Biochemist: The target is a DNA packaging protein from Eubacteriales: MIITLEEAKNLLRVDFEEDNGLIQTLINTIPQYLENKTGRPWDTDVINPLVKTLAGFLLKSWYDGSTPQLEKTIENIIATLTPMAR

The starting binder is a nanobody: QVQLQESGGGLVQAGDSLRLSCAASGRTFSLLIMGWFRQAPGKEREFVAASAFKTHIADSVKGRFTISRNNAKNTVYLQMNSLKPEDTAVYYCVALAIFPGRGYPSDENSKYWGQGTQVTVSS

The two are predicted to dock like this:
């Protein structure tokens, strides 16, 4: 598990319950999204700390909306991870 | 921007089935998630189901409701079986869209809601 619901809600600053299912769906989407982008799975026994950070930025981008700076940060981290996929 | 249009609601008897549809249209987008919430009178809205790469269904309706999606039509379906009076609510479609490229509107989020469709289950 790359990120838990509790961790996601804390970073999104969501303190109500009615979006839990939606946020969990986003969390469940991250592993396949990253595999599609980098060519390998990242939801493994040991989670790369950079992958966990990226998951947080993806959640903010998807749930709150994105900015040019956030998109660039996401793109840069994905680019960093892609060579590591080998 | 994305517009969501729900259909398929109505009045049915307990034990009946209904199928809700929600079609997304608008400018160029990719839909990460499509799903359903519901809100009964006097209650807070409640998550029902969502479809992305995988599906997620609320425990309260698991086994009775299923969600499916036609990506070519940007349409999500909620199949509701064995309906109960407590399923009576307005059902709202939700979508999370990803927009390619730069030039994001300020304040704009990627979460869109439909206007809702009434489902009423009589005993």
């Amino acid at each position: 598990m790359i990120i838990t619901l509790e961790e996601a809600k804390n970073l999104l600053r969501v303190d109500f319950e009615e979006d839990n299912g939606l946020i969990q769906t986003l969390i469940n989407t991250i592993p396949q999204y990253l595999e599609n982008k980098t060519g390998r799975p990242w939801d493994t026994d040991v989670i790369n700390p950079l992958v966990k950070t990226l998951a947080g930025f993806l959640l903010k981008s998807w749930y709150d909306g994105s900015t040019p700076q956030l998109e660039k940060t996401i793109e840069n981290i994905i680019a960093t991870l892609t060579p590591m996929a080998r | 921007q994305v517009q969501l249009q729900e259909s398929g609601g109505g009045l049915v008897q307990a034990g009946d089935s209904l199928r809700l549809s929600c079609a997304a249209s608008g400018r160029t987008f990719s839909l990460l998630i499509m799903g359903w919430f519901r809100q009964a009178p006097g209650k807070e809205r409640e998550f029902v189901a969502a479809s992305a790469f995988k599906t997620h269904i609320a425990d309260s309706v698991k086994g009775r409701f299923t969600i499916s999606r036609n990506n070519a039509k940007n349409t999500v379906y909620l199949q509701m079986n064995s309906l109960k009076p407590e399923d009576t609510a307005v059902y709202y479609c939700v979508a999370l869209a990803i927009f390619p490229g730069r030039g994001y509107p300020s304040d704009e989020n990627s979460k869109y809601w439909g206007q809702g469709t009434q489902v009423t289950v009589s005993s």

How does it sit?

Structural biologist: Structures and outcomes here are computed, not measured, with each binding effect reflecting a model's assessment of the interface. Numbering is sequential along each chain. The binder's CDR1, CDR2 and framework cover the target helix bearing L22, T25 and T29, while CDR3 reaches target W62 and the loop beyond.

Biochemist: Binder I33 in CDR1 touches target L22, T25 and L26, and A52 in CDR2 touches target T29. How does I33→T with A52→R alter recognition?

Structural biologist: Predicted recognition worsens sharply, with no reliable pose. Lost hydrophobic packing or crowding by arginine could be responsible.

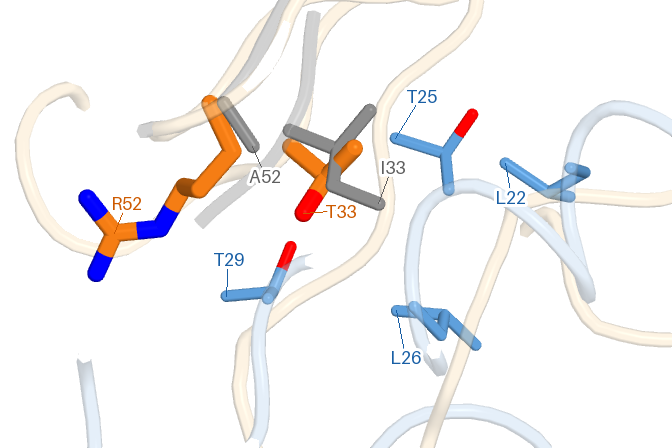
I33→T and A52→R on the earlier pose, with old side chains gray, new ones orange, and target L22, T25, L26 and T29 blue. Throughout, dashed lines are the polar contacts of just the one model drawn; only those that persist from model to model count as bonds in the text.

Biochemist: Binder A50 in CDR2 meets target T25, and Y104 in CDR3 meets target S66, T67 and E71. Would A50→N with Y104→N be preferred?

Structural biologist: No, the starting design is predicted to bind far better. The mutant finds no convincing placement, perhaps through crowding at 50 or lost aromatic packing.

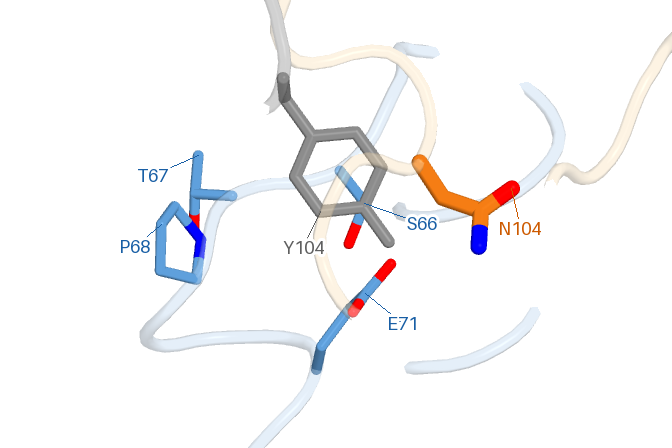
Y104→N on the earlier pose, near target S66, T67 and E71.

Biochemist: Binder I33 lies against the helix, while N109 in CDR3 grazes target Y63, D64 and G65. Does I33→L with N109→Y undermine binding?

Structural biologist: No, predicted binding improves, making this the working design. The pose shifts, and L33 touches target L22 and T25. Y109 packs against target Y33 and W62, hydrogen-bonds to that Y33, and makes a backbone hydrogen bond with target S66. The added ring may help, though neither mutation is isolated.

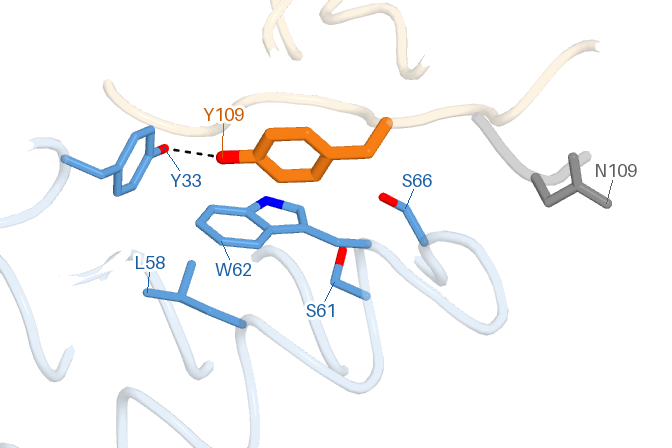
N109→Y with the old binder on the new pose, near target Y33, W62 and S66.

Biochemist: Binder L96 in CDR3 now rests on target W62. How would L96→V fare?

Structural biologist: Likely better, so it carries forward. Valine keeps that contact, while binder L33 gains target L26 and binder Y109 gains target S61. The shorter side chain may let its neighbours settle closer.

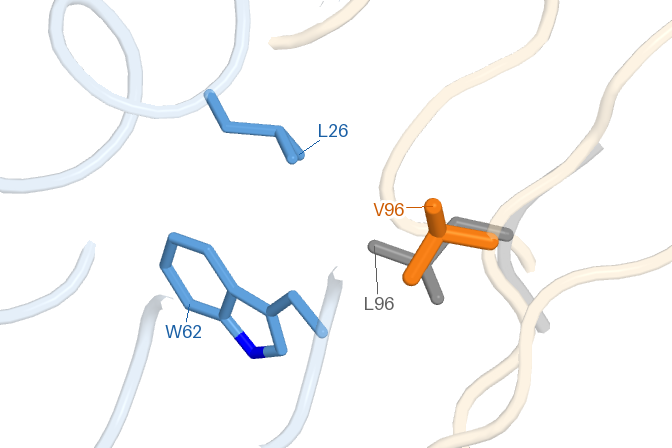
L96→V beside target L26 and W62.

Biochemist: Binder L33 and A52 contact the helix, and Y109 reaches target Y33, S61, W62 and S66. Is binding better or worse with L33→V, A52→V and Y109→V?

Structural biologist: Much worse, the model predicts, without a dependable pose. Losing tyrosine's ring and hydroxyl is one possible cause.

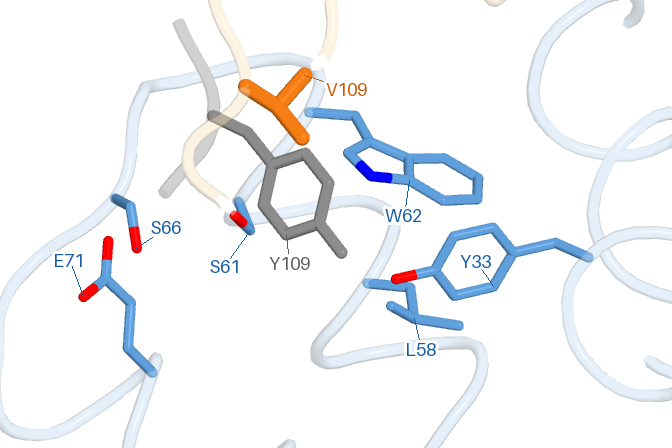
Y109→V near target Y33, S61, W62 and S66.

Biochemist: In CDR2, A50 touches target T25, and F53 touches target T29, Q32 and Y33. How does A50→D with F53→Y alter recognition?

Structural biologist: Computed recognition deteriorates greatly, leaving the pose uncertain. Burying a charge against the helix could be costly, as could the added hydroxyl.

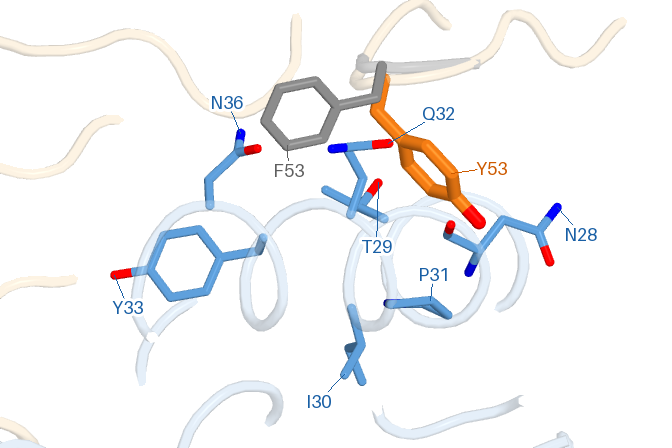
F53→Y on the earlier pose, near target T29, Q32 and Y33.

Biochemist: In CDR3, R102 has no lasting contact, and E108 brushes target S66 and E71. Would R102→A with E108→T be preferred?

Structural biologist: Yes, it is predicted to bind better, and both mutations stay. T108 packs against target S66, while A102 remains uninvolved. Removing negative charge near target E71 may help, though either mutation could matter.

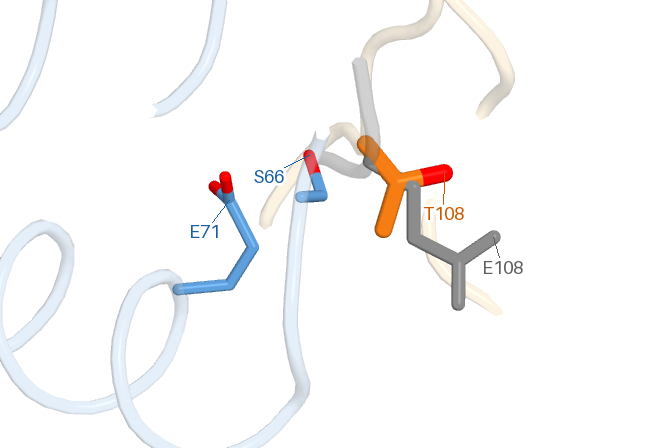
E108→T beside target S66 and E71.

Biochemist: Binder K111 in CDR3 now leans on target Y63. Does K111→R undermine the working design?

Structural biologist: Yes, predicted binding weakens. Arginine keeps the packing and hydrogen-bonds to target Y63's backbone, but binder T108 loses its packing against target S66, possibly outweighing that gain.

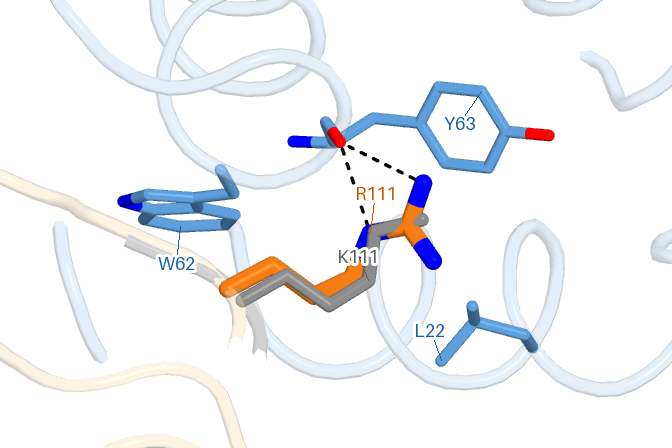
K111→R near target L22, W62 and Y63.

Biochemist: Binder A50 faces target T25, and P105 in CDR3 touches target E75. How would A50→H with P105→R fare?

Structural biologist: Likely far worse, with no trustworthy pose. Histidine may be too bulky there, or losing proline may loosen CDR3.

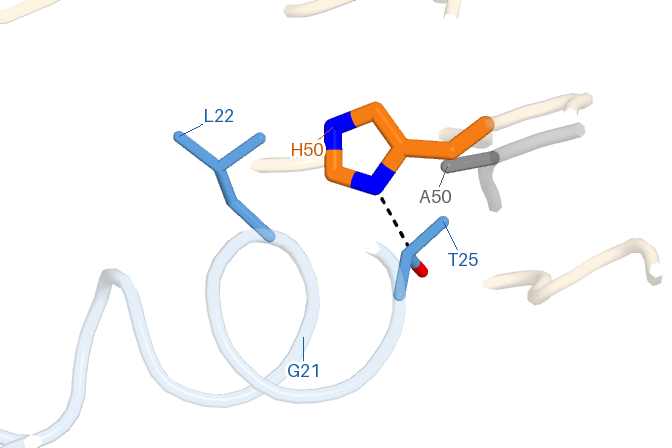
A50→H beside target G21, L22 and T25.

Biochemist: Binder H56 in CDR2 touches target G21, and K111 touches target Y63. Is binding better or worse with H56→L and K111→W?

Structural biologist: Far worse, by prediction. No clear placement emerges. Both replacements add hydrophobic surface, and tryptophan might not fit.

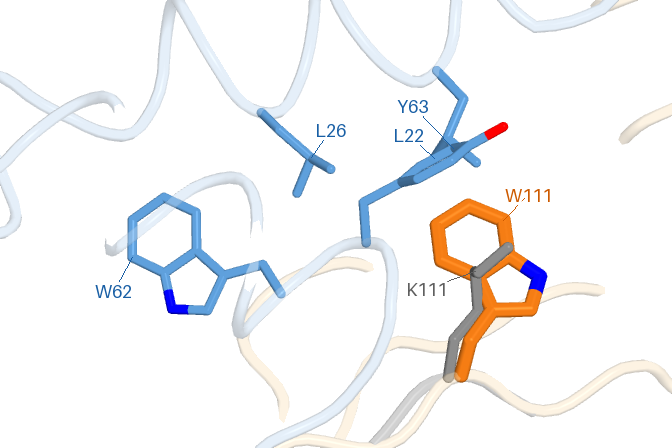
K111→W on the earlier pose, near target W62 and Y63.

Biochemist: Binder P100 in CDR3 makes no persistent contact. How does P100→I alter recognition?

Structural biologist: Modelled recognition worsens. Isoleucine stays uninvolved, but binder P105 loses target E75, and binder Y109 loses a backbone hydrogen bond to target S66. Proline's rigidity may help shape the loop.

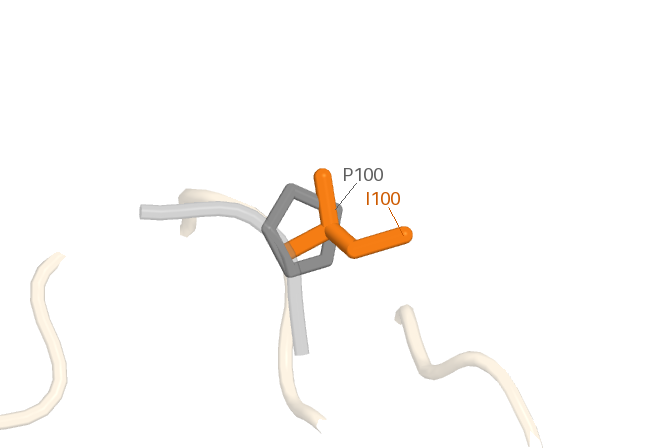
P100→I, with no target residue close enough to draw.

Biochemist: Would K111→P, replacing the lysine against target Y63, be preferred?

Structural biologist: No, the working design is expected to bind far better. The mutant's pose is unresolved. Proline lacks lysine's reach and may distort the backbone.

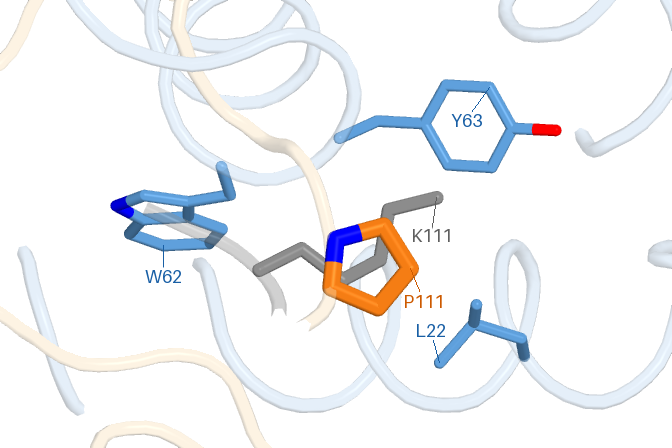
K111→P on the earlier pose, near target W62 and Y63.

Biochemist: Binder L32 in CDR1 touches target T29 and W62, F53 covers target T29, Q32 and Y33, and Y104 now skims target E75. Do L32→P, F53→Y and Y104→L undermine binding?

Structural biologist: Yes, severely in the prediction, with no credible pose. Proline could disrupt packing across both target helices, but the mutations' effects are inseparable.

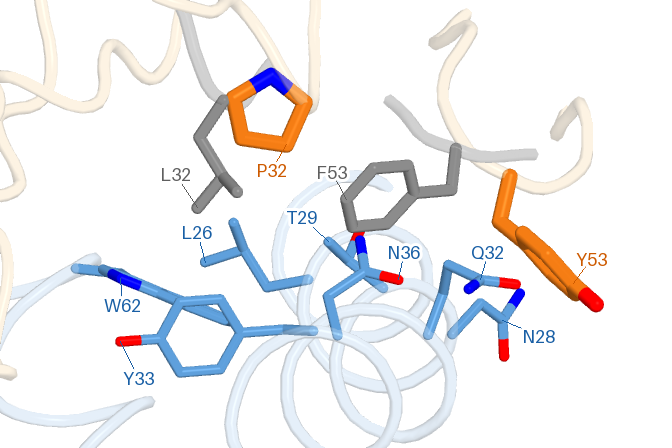
L32→P and F53→Y near target T29, Y33 and W62.

Biochemist: In CDR3, D107 forms a salt bridge with target K37, and K111 meets target Y63. How would D107→N with K111→D fare?

Structural biologist: Likely much worse, with no settled placement. Neutralising 107 would remove the salt bridge, while aspartate shortens 111 and reverses its charge. Either could hurt.

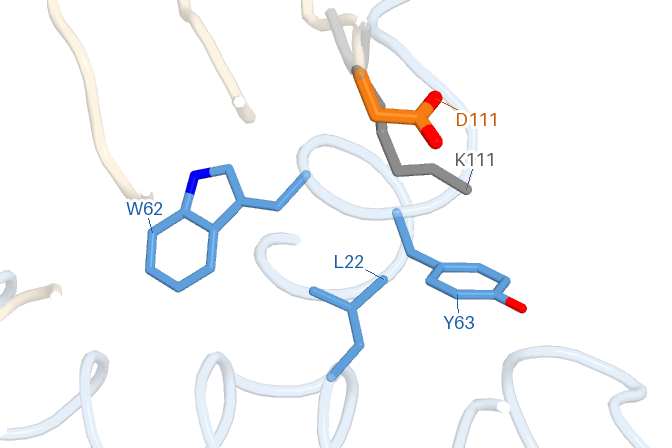
K111→D on the earlier pose, near target W62 and Y63.

Biochemist: Is binding better or worse with K111→Q alone, at that contact with target Y63?

Structural biologist: Much worse, computationally, and the pose is unreliable. Glutamine is fairly long but neutral, suggesting that positive charge matters here.

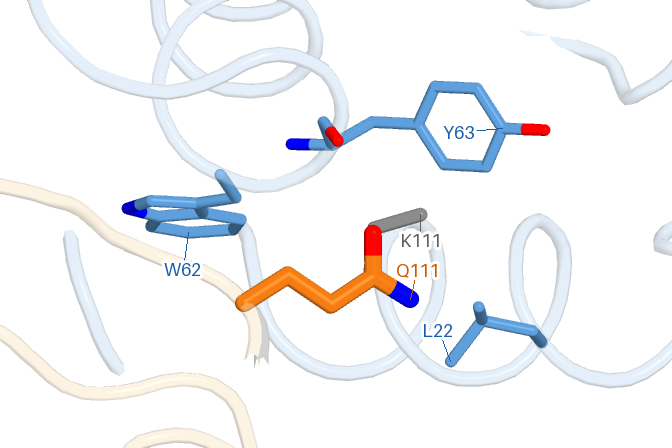
K111→Q on the earlier pose, near target W62 and Y63.

Biochemist: In CDR3, G101 and S110 currently lack stable contacts, and K111 touches target Y63. How do G101→N, S110→T and K111→R alter recognition?

Structural biologist: Predicted recognition improves, and all three join the working design. T110 hydrogen-bonds to the backbone of target S61, W62 and G65, and R111 to that of target Y63. N101 grazes target E75. Binder I98 and Y104 gain packing, while P105 and T108 lose some and D107 loses its salt bridge. Since arginine alone hurts, the gain probably depends on its companions, plausibly threonine.

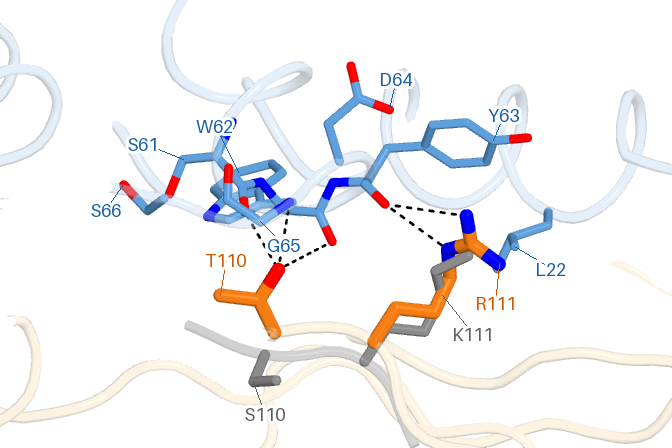
S110→T and K111→R near target S61, W62, Y63 and G65.

Biochemist: Binder L33 contacts target L22, T25 and L26, and R111 holds target Y63. Would L33→F with R111→L be preferred?

Structural biologist: No, the working design is predicted to bind far better. The mutant has no assured pose. Phenylalanine may crowd the helix, and leucine gives up arginine's charge and hydrogen bond.

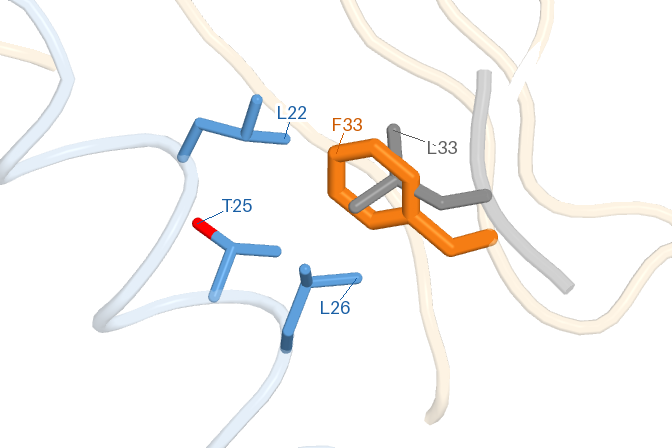
L33→F beside target L22, T25 and L26.

Biochemist: Which design comes out best?

Structural biologist: The one carrying I33→L, L96→V, G101→N, R102→A, E108→T, N109→Y, S110→T and K111→R. It has a confidently modelled interface and is predicted to bind far better than the start: QVQLQESGGGLVQAGDSLRLSCAASGRTFSLLLMGWFRQAPGKEREFVAASAFKTHIADSVKGRFTISRNNAKNTVYLQMNSLKPEDTAVYYCVAVAIFPNAGYPSDTYTRYWGQGTQVTVSS

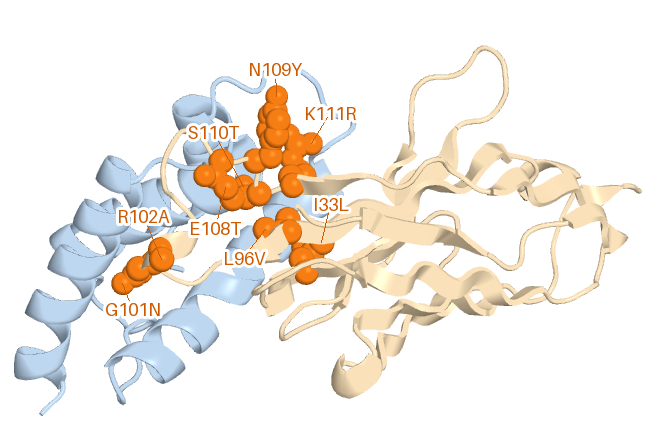
The final complex, with the target pale blue, the binder pale orange and mutated side chains as orange spheres.

Biochemist: What does this target want from a binder?

Structural biologist: The predictions favor hydrophobic cover over its helices: leucines at binder 32 and 33, phenylalanines at 37, 47 and 53, compact V96 against target W62, and I98 against target Y33. Binder R45 pairs with target D19, Y104 covers target S66 and E71, and T108, T110 and R111 hydrogen-bond to the target backbone from S61 to S66. Binder Y109 arrives with an improvement, though it is not among the final design's main contacts.

They also favor keeping proline at binder 100 and a long, positive side chain at 111, with arginine preferred only alongside N101 and T110. Bulk or charge in place of binder A50 and A52 looks best avoided, although that evidence comes entirely from combined mutations.